A binder at this site had to cover a long, mostly helical surface on which nonpolar side chains lie interspersed with carboxylates and histidines, burying the first kind without leaving the polar groups short of partners. The target was subunit IIA of a bacterial PTS cellobiose transporter, and the binder was a 63-residue minibinder with two helices.

Target sequence: MSKVERLSEVAMKIITCAGLAKSNYLLALEDAKKGNMEEAHKKLQEGSDVFSEAHHIHASALSDEMKQLEPQVTLLLVHAEDQLMNAETIKILVQELMEIHQPQ

Starting binder: NRLEPLMKFRPVLRFLLDAQRRGSKLTAEEREAAVRRIDEIDAEWERAARENDEDFDRRFGRL

Predicted structure:
Amino acid sequence: MSKVERLSEVAMKIITCAGLAKSNYLLALEDAKKGNMEEAHKKLQEGSDVFSEAHHIHASALSDEMKQLEPQVTLLLVHAEDQLMNAETIKILVQELMEIHQPQ
Amino acid sequence: NRLEPLMKFRPVLRFLLDAQRRGSKLTAEEREAAVRRIDEIDAEWERAARENDEDFDRRFGRL
């Protein structure tokens, strides 16, 4: 497998996991808006677990590339990093919004 | 800051981009330092994520 193909596969895995994390976060918010707080918290945790996987894949990919004599960065890998940051931003906002919908 | 650890990967990515653009080979010292930095960022994120989740659970009433 070529380096570009390998980097592309790693980037797509990160993007997929980041997307799944975002989906879970948004579904958690929908549950919280309906008053289903236990389900909301569970979905938030499921999204966080998938995000953690994506984060470690990303860190490992950067570390592996740093070990190369001639490191390469693809546009798709840059996009994958941006998707991780996007997913974490959504989690932050979802957590704040879930607190707003929390019964007093 | 919940985003801050992830933002620290951007300088690492920029370092790789700069090396790629120059066509430069990384020295062993540069490679080792960069790997240590990535490990530091990873550990910082792990700690920040755990603290964030614990704080959220406390505030959210431990659903």

All structures and binding effects here came from computation, not measurement. Mutations were made only in the binder, and each variant was built on and compared with the incumbent, the best design up to that point.

## Variant 1

The p.Phe9Ile/p.Leu17Gly mutations left a weaker predicted binder and were dropped. In helix 1, Phe9 had rested against target His55, His58, Ala59 and Leu62, while Leu17 only grazed target Val73. The variant could not be placed reliably, so a lost aromatic surface and a helix loosened by glycine both remained conjectures.

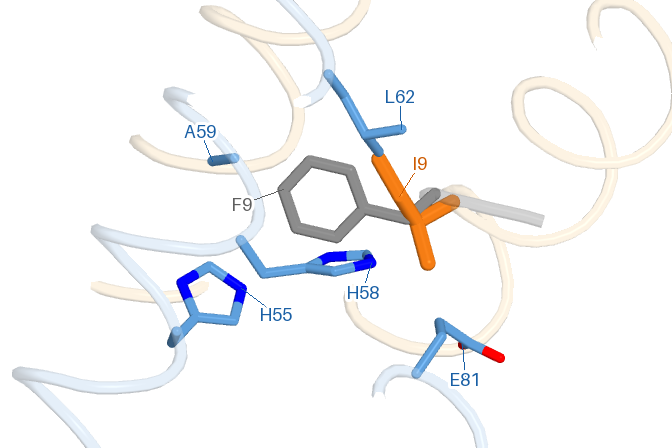
The p.Phe9Ile site, with the old side chain gray, the new one orange, and target His55, His58, Ala59 and Leu62 blue. Each close-up shows one of several predicted models, with close polar atoms joined by dashes; the text goes by what most predictions agree on, which may be fewer bonds.

## Variant 2

With p.Trp45Tyr/p.Phe60Val, predicted binding moved upward, giving a new incumbent. In helix 2, Tyr45 kept the tryptophan's packing on target Phe51 and His55, gave up Ser52 and added a hydrogen bond to Glu88. Val60 stayed with target Gln102 but traded Met37, His41 and Met98 for Glu99. Tyrosine's hydroxyl plausibly suited the carboxylate, although neither mutation was tested alone.

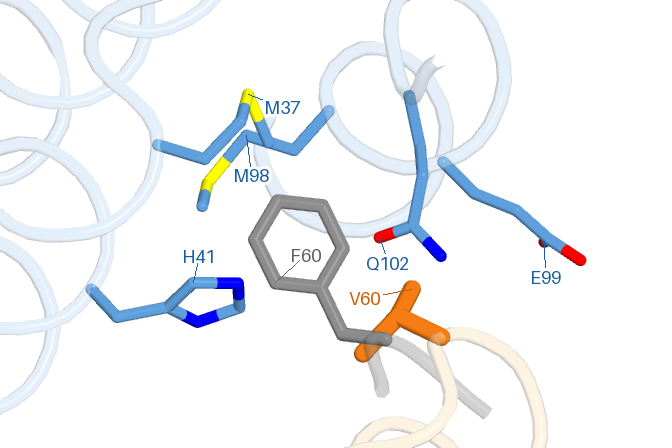
The p.Phe60Val site among target Met37, His41, Met98, Glu99 and Gln102.

## Variant 3

The computed effect of p.Lys25Tyr/p.Arg59Tyr on affinity was strongly detrimental, and the incumbent stood. Loop residue Lys25 had lain against target Leu69 and Glu70, and Arg59 in helix 2 had formed salt bridges with target Glu96 and Glu99. Removing positive charges beside these acids was a likely cause, but no dependable model of the complex emerged.

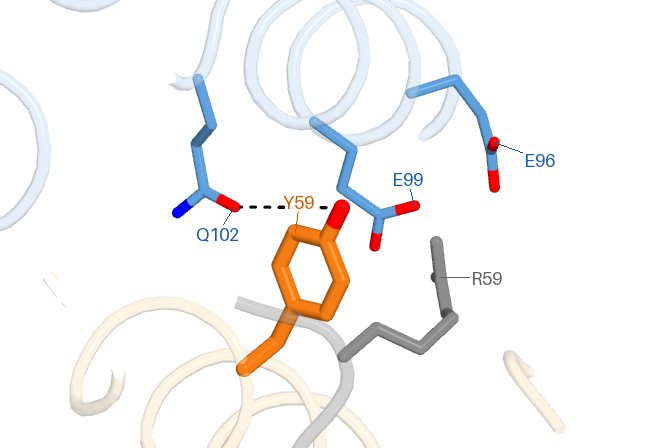
The p.Arg59Tyr site beside target Glu96, Glu99 and Gln102.

## Variant 4

Checked in silico, p.Lys25Ser looked like a wash and was not kept. Packing on target Leu69 and Glu70 gave way to a hydrogen bond with the Leu69 backbone. The lysine thus seemed dispensable, suggesting that variant 3 had suffered from replacing Arg59, from tyrosine's bulk in the loop, or from both.

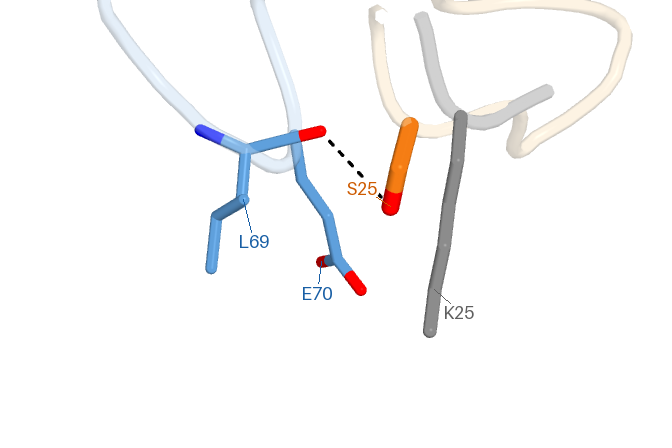
The p.Lys25Ser site beside target Leu69 and Glu70.

## Variant 5

Adding p.Ala34Val/p.Arg62Asn was predicted to make binding much weaker, and both were discarded. In helix 2, Val34 met target Met66 as alanine had. Near the binder's end, Asn62 still touched target His41 but lost arginine's salt bridge to Glu38. Binder Phe15 also left target Met66, so crowding by valine may have compounded the lost charge pair.

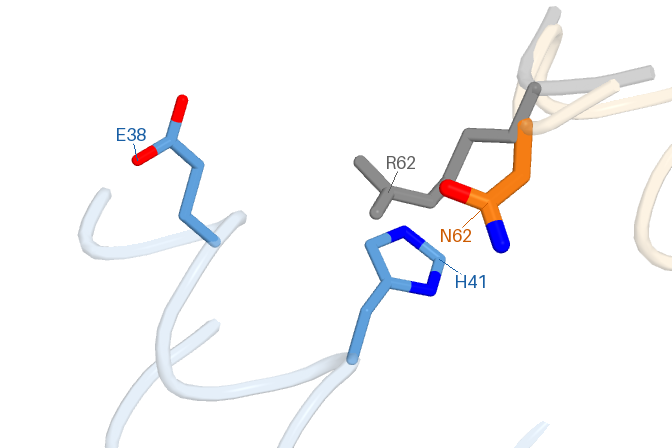
The p.Arg62Asn site with target Glu38 and His41.

## Variant 6

The p.Phe56Ala/p.Val60Ala pair left the binder weaker in the model, so the incumbent remained. Phe56 had nestled among target His41, Leu44, Gln95 and Met98, where alanine found no lasting contact. Ala60 touched target His41 instead of Glu99 and Gln102, and binder Tyr45 lost its hydrogen bond to target Glu88. Two methyl groups were probably too small to anchor this end of helix 2.

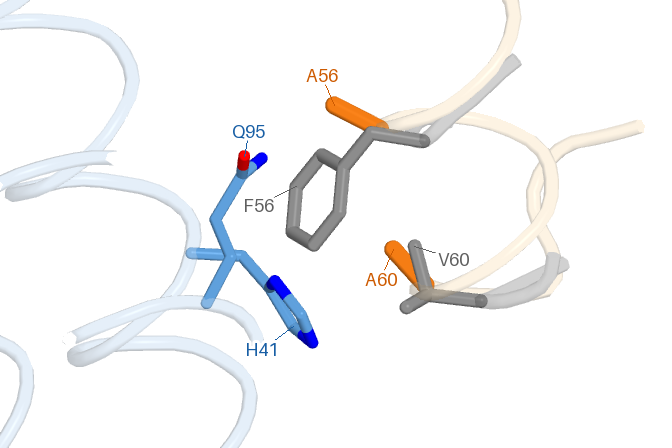
The p.Phe56Ala/p.Val60Ala sites near target His41 and Gln95, with the old binder overlaid on the new pose.

## Variant 7

For p.Ala34Gly, the direction of predicted binding was sharply upward, and this variant became the incumbent. Alanine had pressed on target Met66, which glycine scarcely reached, while binder Leu26 and Val35 now closed on that methionine. Glycine usually costs helix stability, but removing the methyl group may have let these larger neighbours settle against the target.

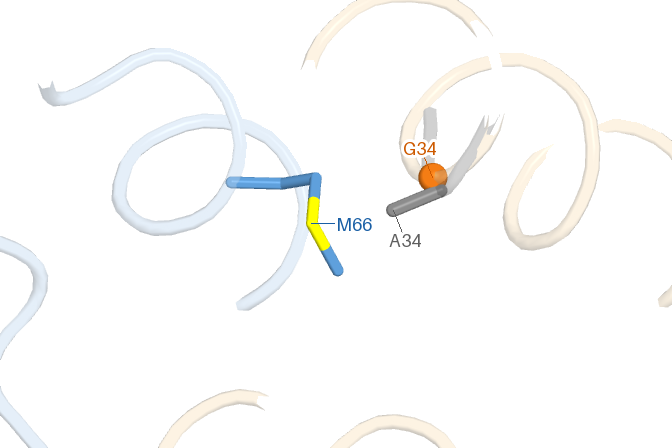
The p.Ala34Gly site facing target Met66.

## Variant 8

The expected effect of p.Arg10Asp/p.Arg31Asp on affinity was severely detrimental, and neither was retained. Arg10 in helix 1 had paired with target Glu81 and Asp82, whereas Asp10 set a negative charge beside Glu81. In helix 2, Asp31 reached only target Lys67, losing arginine's contacts with Met66 and Gln68. Repulsion was a reasonable explanation, though the lost packing could also have mattered.

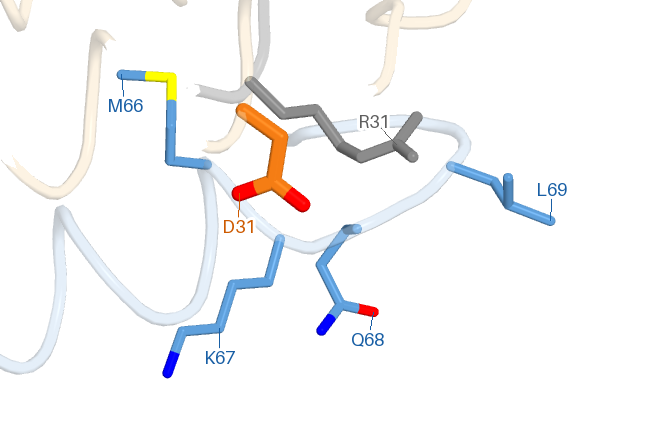
The p.Arg31Asp site with target Met66, Lys67, Gln68 and Leu69.

## Variant 9

In silico, p.Phe9Tyr/p.Lys25Glu looked about level with the incumbent, which stayed. Tyr9 preserved the ring's packing on target His55, His58, Ala59 and Leu62 and added a hydrogen bond to His55. Glu25 leaned on target Leu69 and brought a like charge near Glu70, the lysine's former partner. The two effects may have cancelled, or both may have been small.

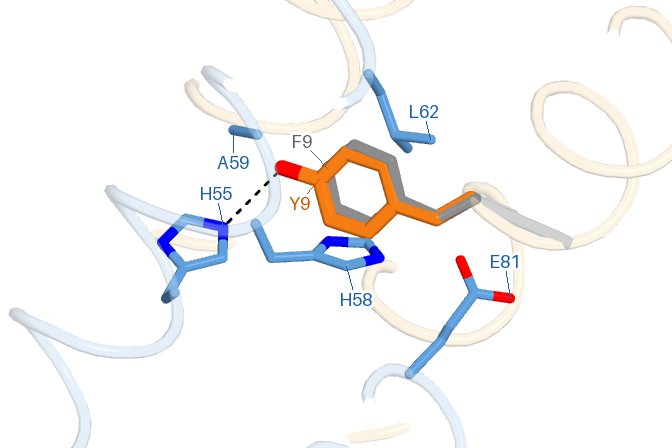
The p.Phe9Tyr site among target His55, His58, Ala59 and Leu62.

## Variant 10

Adding p.Leu13Tyr/p.Arg62Tyr was computed to weaken binding, and the pair was set aside. In helix 1, Tyr13 kept leucine's contacts with target Val73, Val78 and Glu81, reached Leu62, and hydrogen-bonded to His58 and the Leu77 backbone. Tyr62 remained on target His41 without the salt bridge to Glu38. That loss, or strain from fitting a larger residue at position 13, may have outweighed the added contacts.

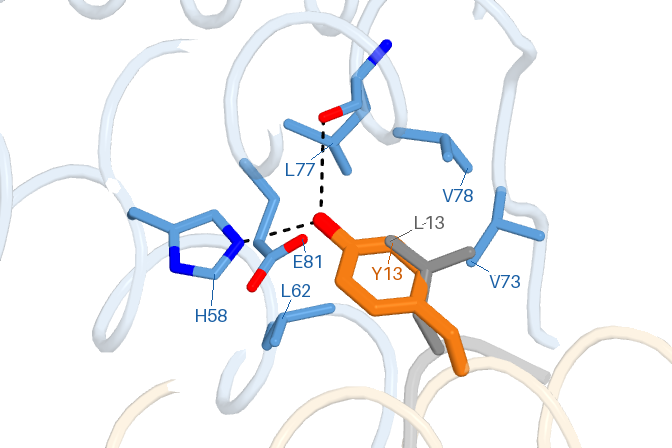
The p.Leu13Tyr site among target His58, Leu62, Val73, Leu77, Val78 and Glu81.

## Variant 11

The p.Arg2Ser/p.Asp42Ser mutations left a stronger predicted binder, which took over as incumbent. Early in helix 1, Arg2 had formed a salt bridge with target Glu88 and touched Ile92, but sat close to the positive Lys91. Ser2 simply hydrogen-bonded to target Glu88. In helix 2, Ser42 retained aspartate's hydrogen bond to target His55. Relief of repulsion may have helped, but the two contributions were not separated.

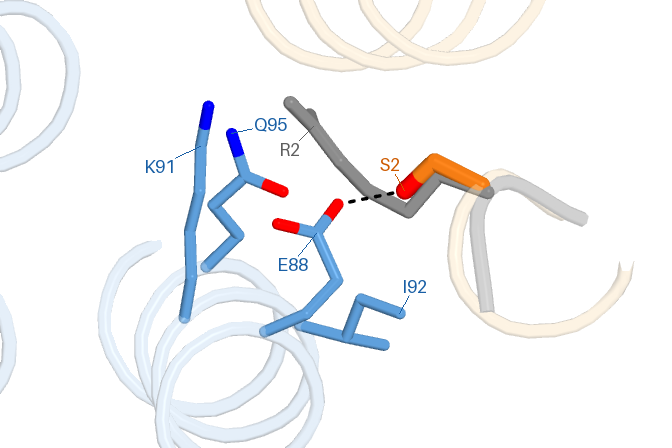
The p.Arg2Ser site with target Glu88, Lys91, Ile92 and Gln95.

## Variant 12

With p.Ser2Thr/p.Met7Glu, predicted binding moved in neither direction, and the incumbent held. Thr2 kept serine's hydrogen bond to target Glu88 and added some packing there. Further along helix 1, Glu7 lay on target Met85 as methionine had. Both replacements apparently preserved what their positions supplied.

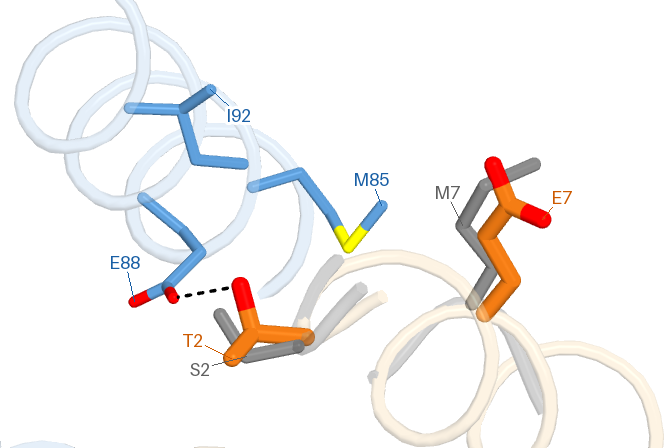
The p.Ser2Thr/p.Met7Glu sites with target Met85, Glu88 and Ile92.

## Variant 13

For p.Ser42Ala, no effect on affinity was expected, and serine was retained. Alanine gave up the hydrogen bond to target His55 and only brushed that residue and Ala59, while binder Glu46 gained packing on the histidine. The serine's bond therefore seemed to contribute little overall.

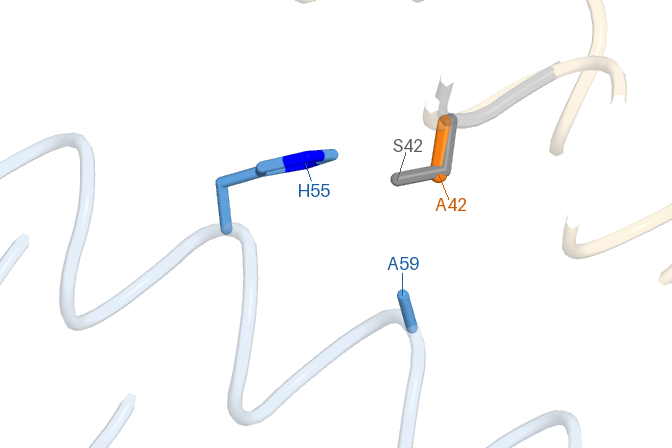
The p.Ser42Ala site beside target His55 and Ala59.

## Variant 14

Checked computationally, p.Met7Glu/p.Glu46Asp looked like an even trade and was not adopted. Glu7 again took methionine's place against target Met85. In helix 2, Glu46 had hydrogen-bonded to target His55 and His56, and the shorter aspartate reached only His56, which appeared to suffice.

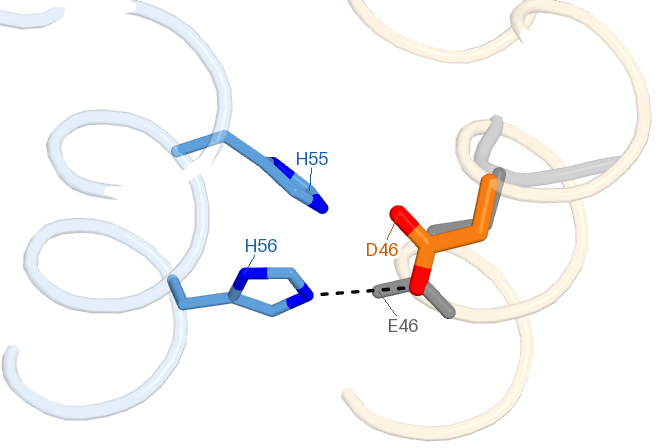
The p.Glu46Asp site with target His55 and His56.

## Variant 15

Adding p.Leu6Val/p.Arg62Asn was predicted to loosen binding, leaving the incumbent in place. In helix 1, Leu6 had spanned target Phe51 and Glu88; valine lost Phe51 and lay on Leu84, Met85 and Glu88. Asn62 held neither of arginine's target partners, Glu38 and His41. Each replacement of Arg62 had accompanied a predicted decline, which implicated its salt bridge, but always alongside another mutation.

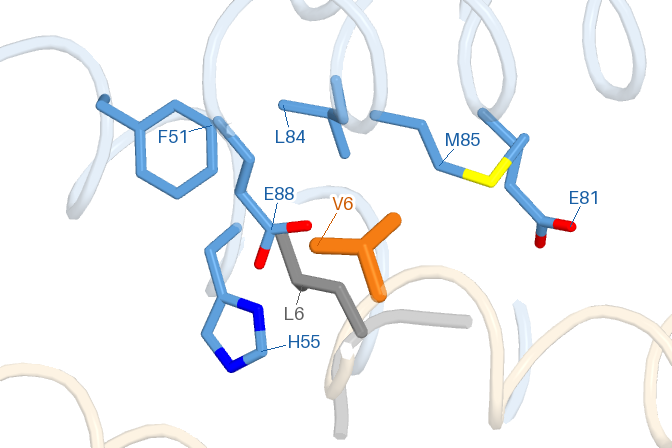
The p.Leu6Val site among target Phe51, Leu84, Met85 and Glu88.

## Variant 16

On its own, p.Glu46Asp left an equally good binder by prediction and was not carried forward. Aspartate again kept the hydrogen bond to target His56 and lost the one to His55, supporting the inference that this position did not need to engage both histidines.

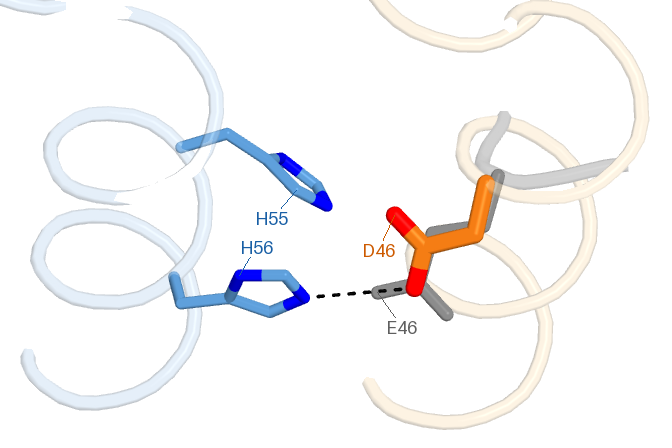
The p.Glu46Asp site facing target His55 and His56.

## The resulting design

The best design was variant 11, which carried p.Arg2Ser/p.Ala34Gly/p.Asp42Ser/p.Trp45Tyr/p.Phe60Val and was predicted to bind far better than the starting binder, with a confidently modelled interface.

Final sequence: NSLEPLMKFRPVLRFLLDAQRRGSKLTAEEREAGVRRIDEISAEYERAARENDEDFDRRVGRL

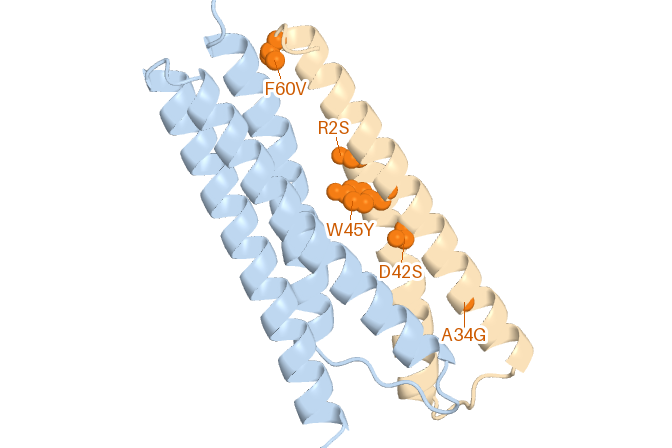
The whole final complex, with the target pale blue, the binder pale orange, and side chains that differ from the start as orange spheres.

The predictions favored nonpolar anchors interleaved with positive charges aimed at the target's acids, although most evidence came from paired mutations. Aromatic rings suited binder position 9, against target His55, His58 and Leu62, and position 56, against target Leu44 and Met98. Leucine served at binder positions 6 and 13, and Tyr45 combined packing with a hydrogen bond to target Glu88. Binder Arg10, Arg59 and Arg62 paired respectively with target Glu81 and Asp82, Glu96 and Glu99, and Glu38.

Smaller residues were favored elsewhere in the binder: most clearly glycine at 34, with Leu26 and Val35 gathered around target Met66, and also serine or threonine at 2, while valine sufficed at 60. Positions 7, 25, 42 and 46 tolerated some variation. The predictions argued against removing the three salt-bridging arginines, placing an acid opposite target Glu81, shrinking the phenylalanine anchors, or adding bulk at binder position 34.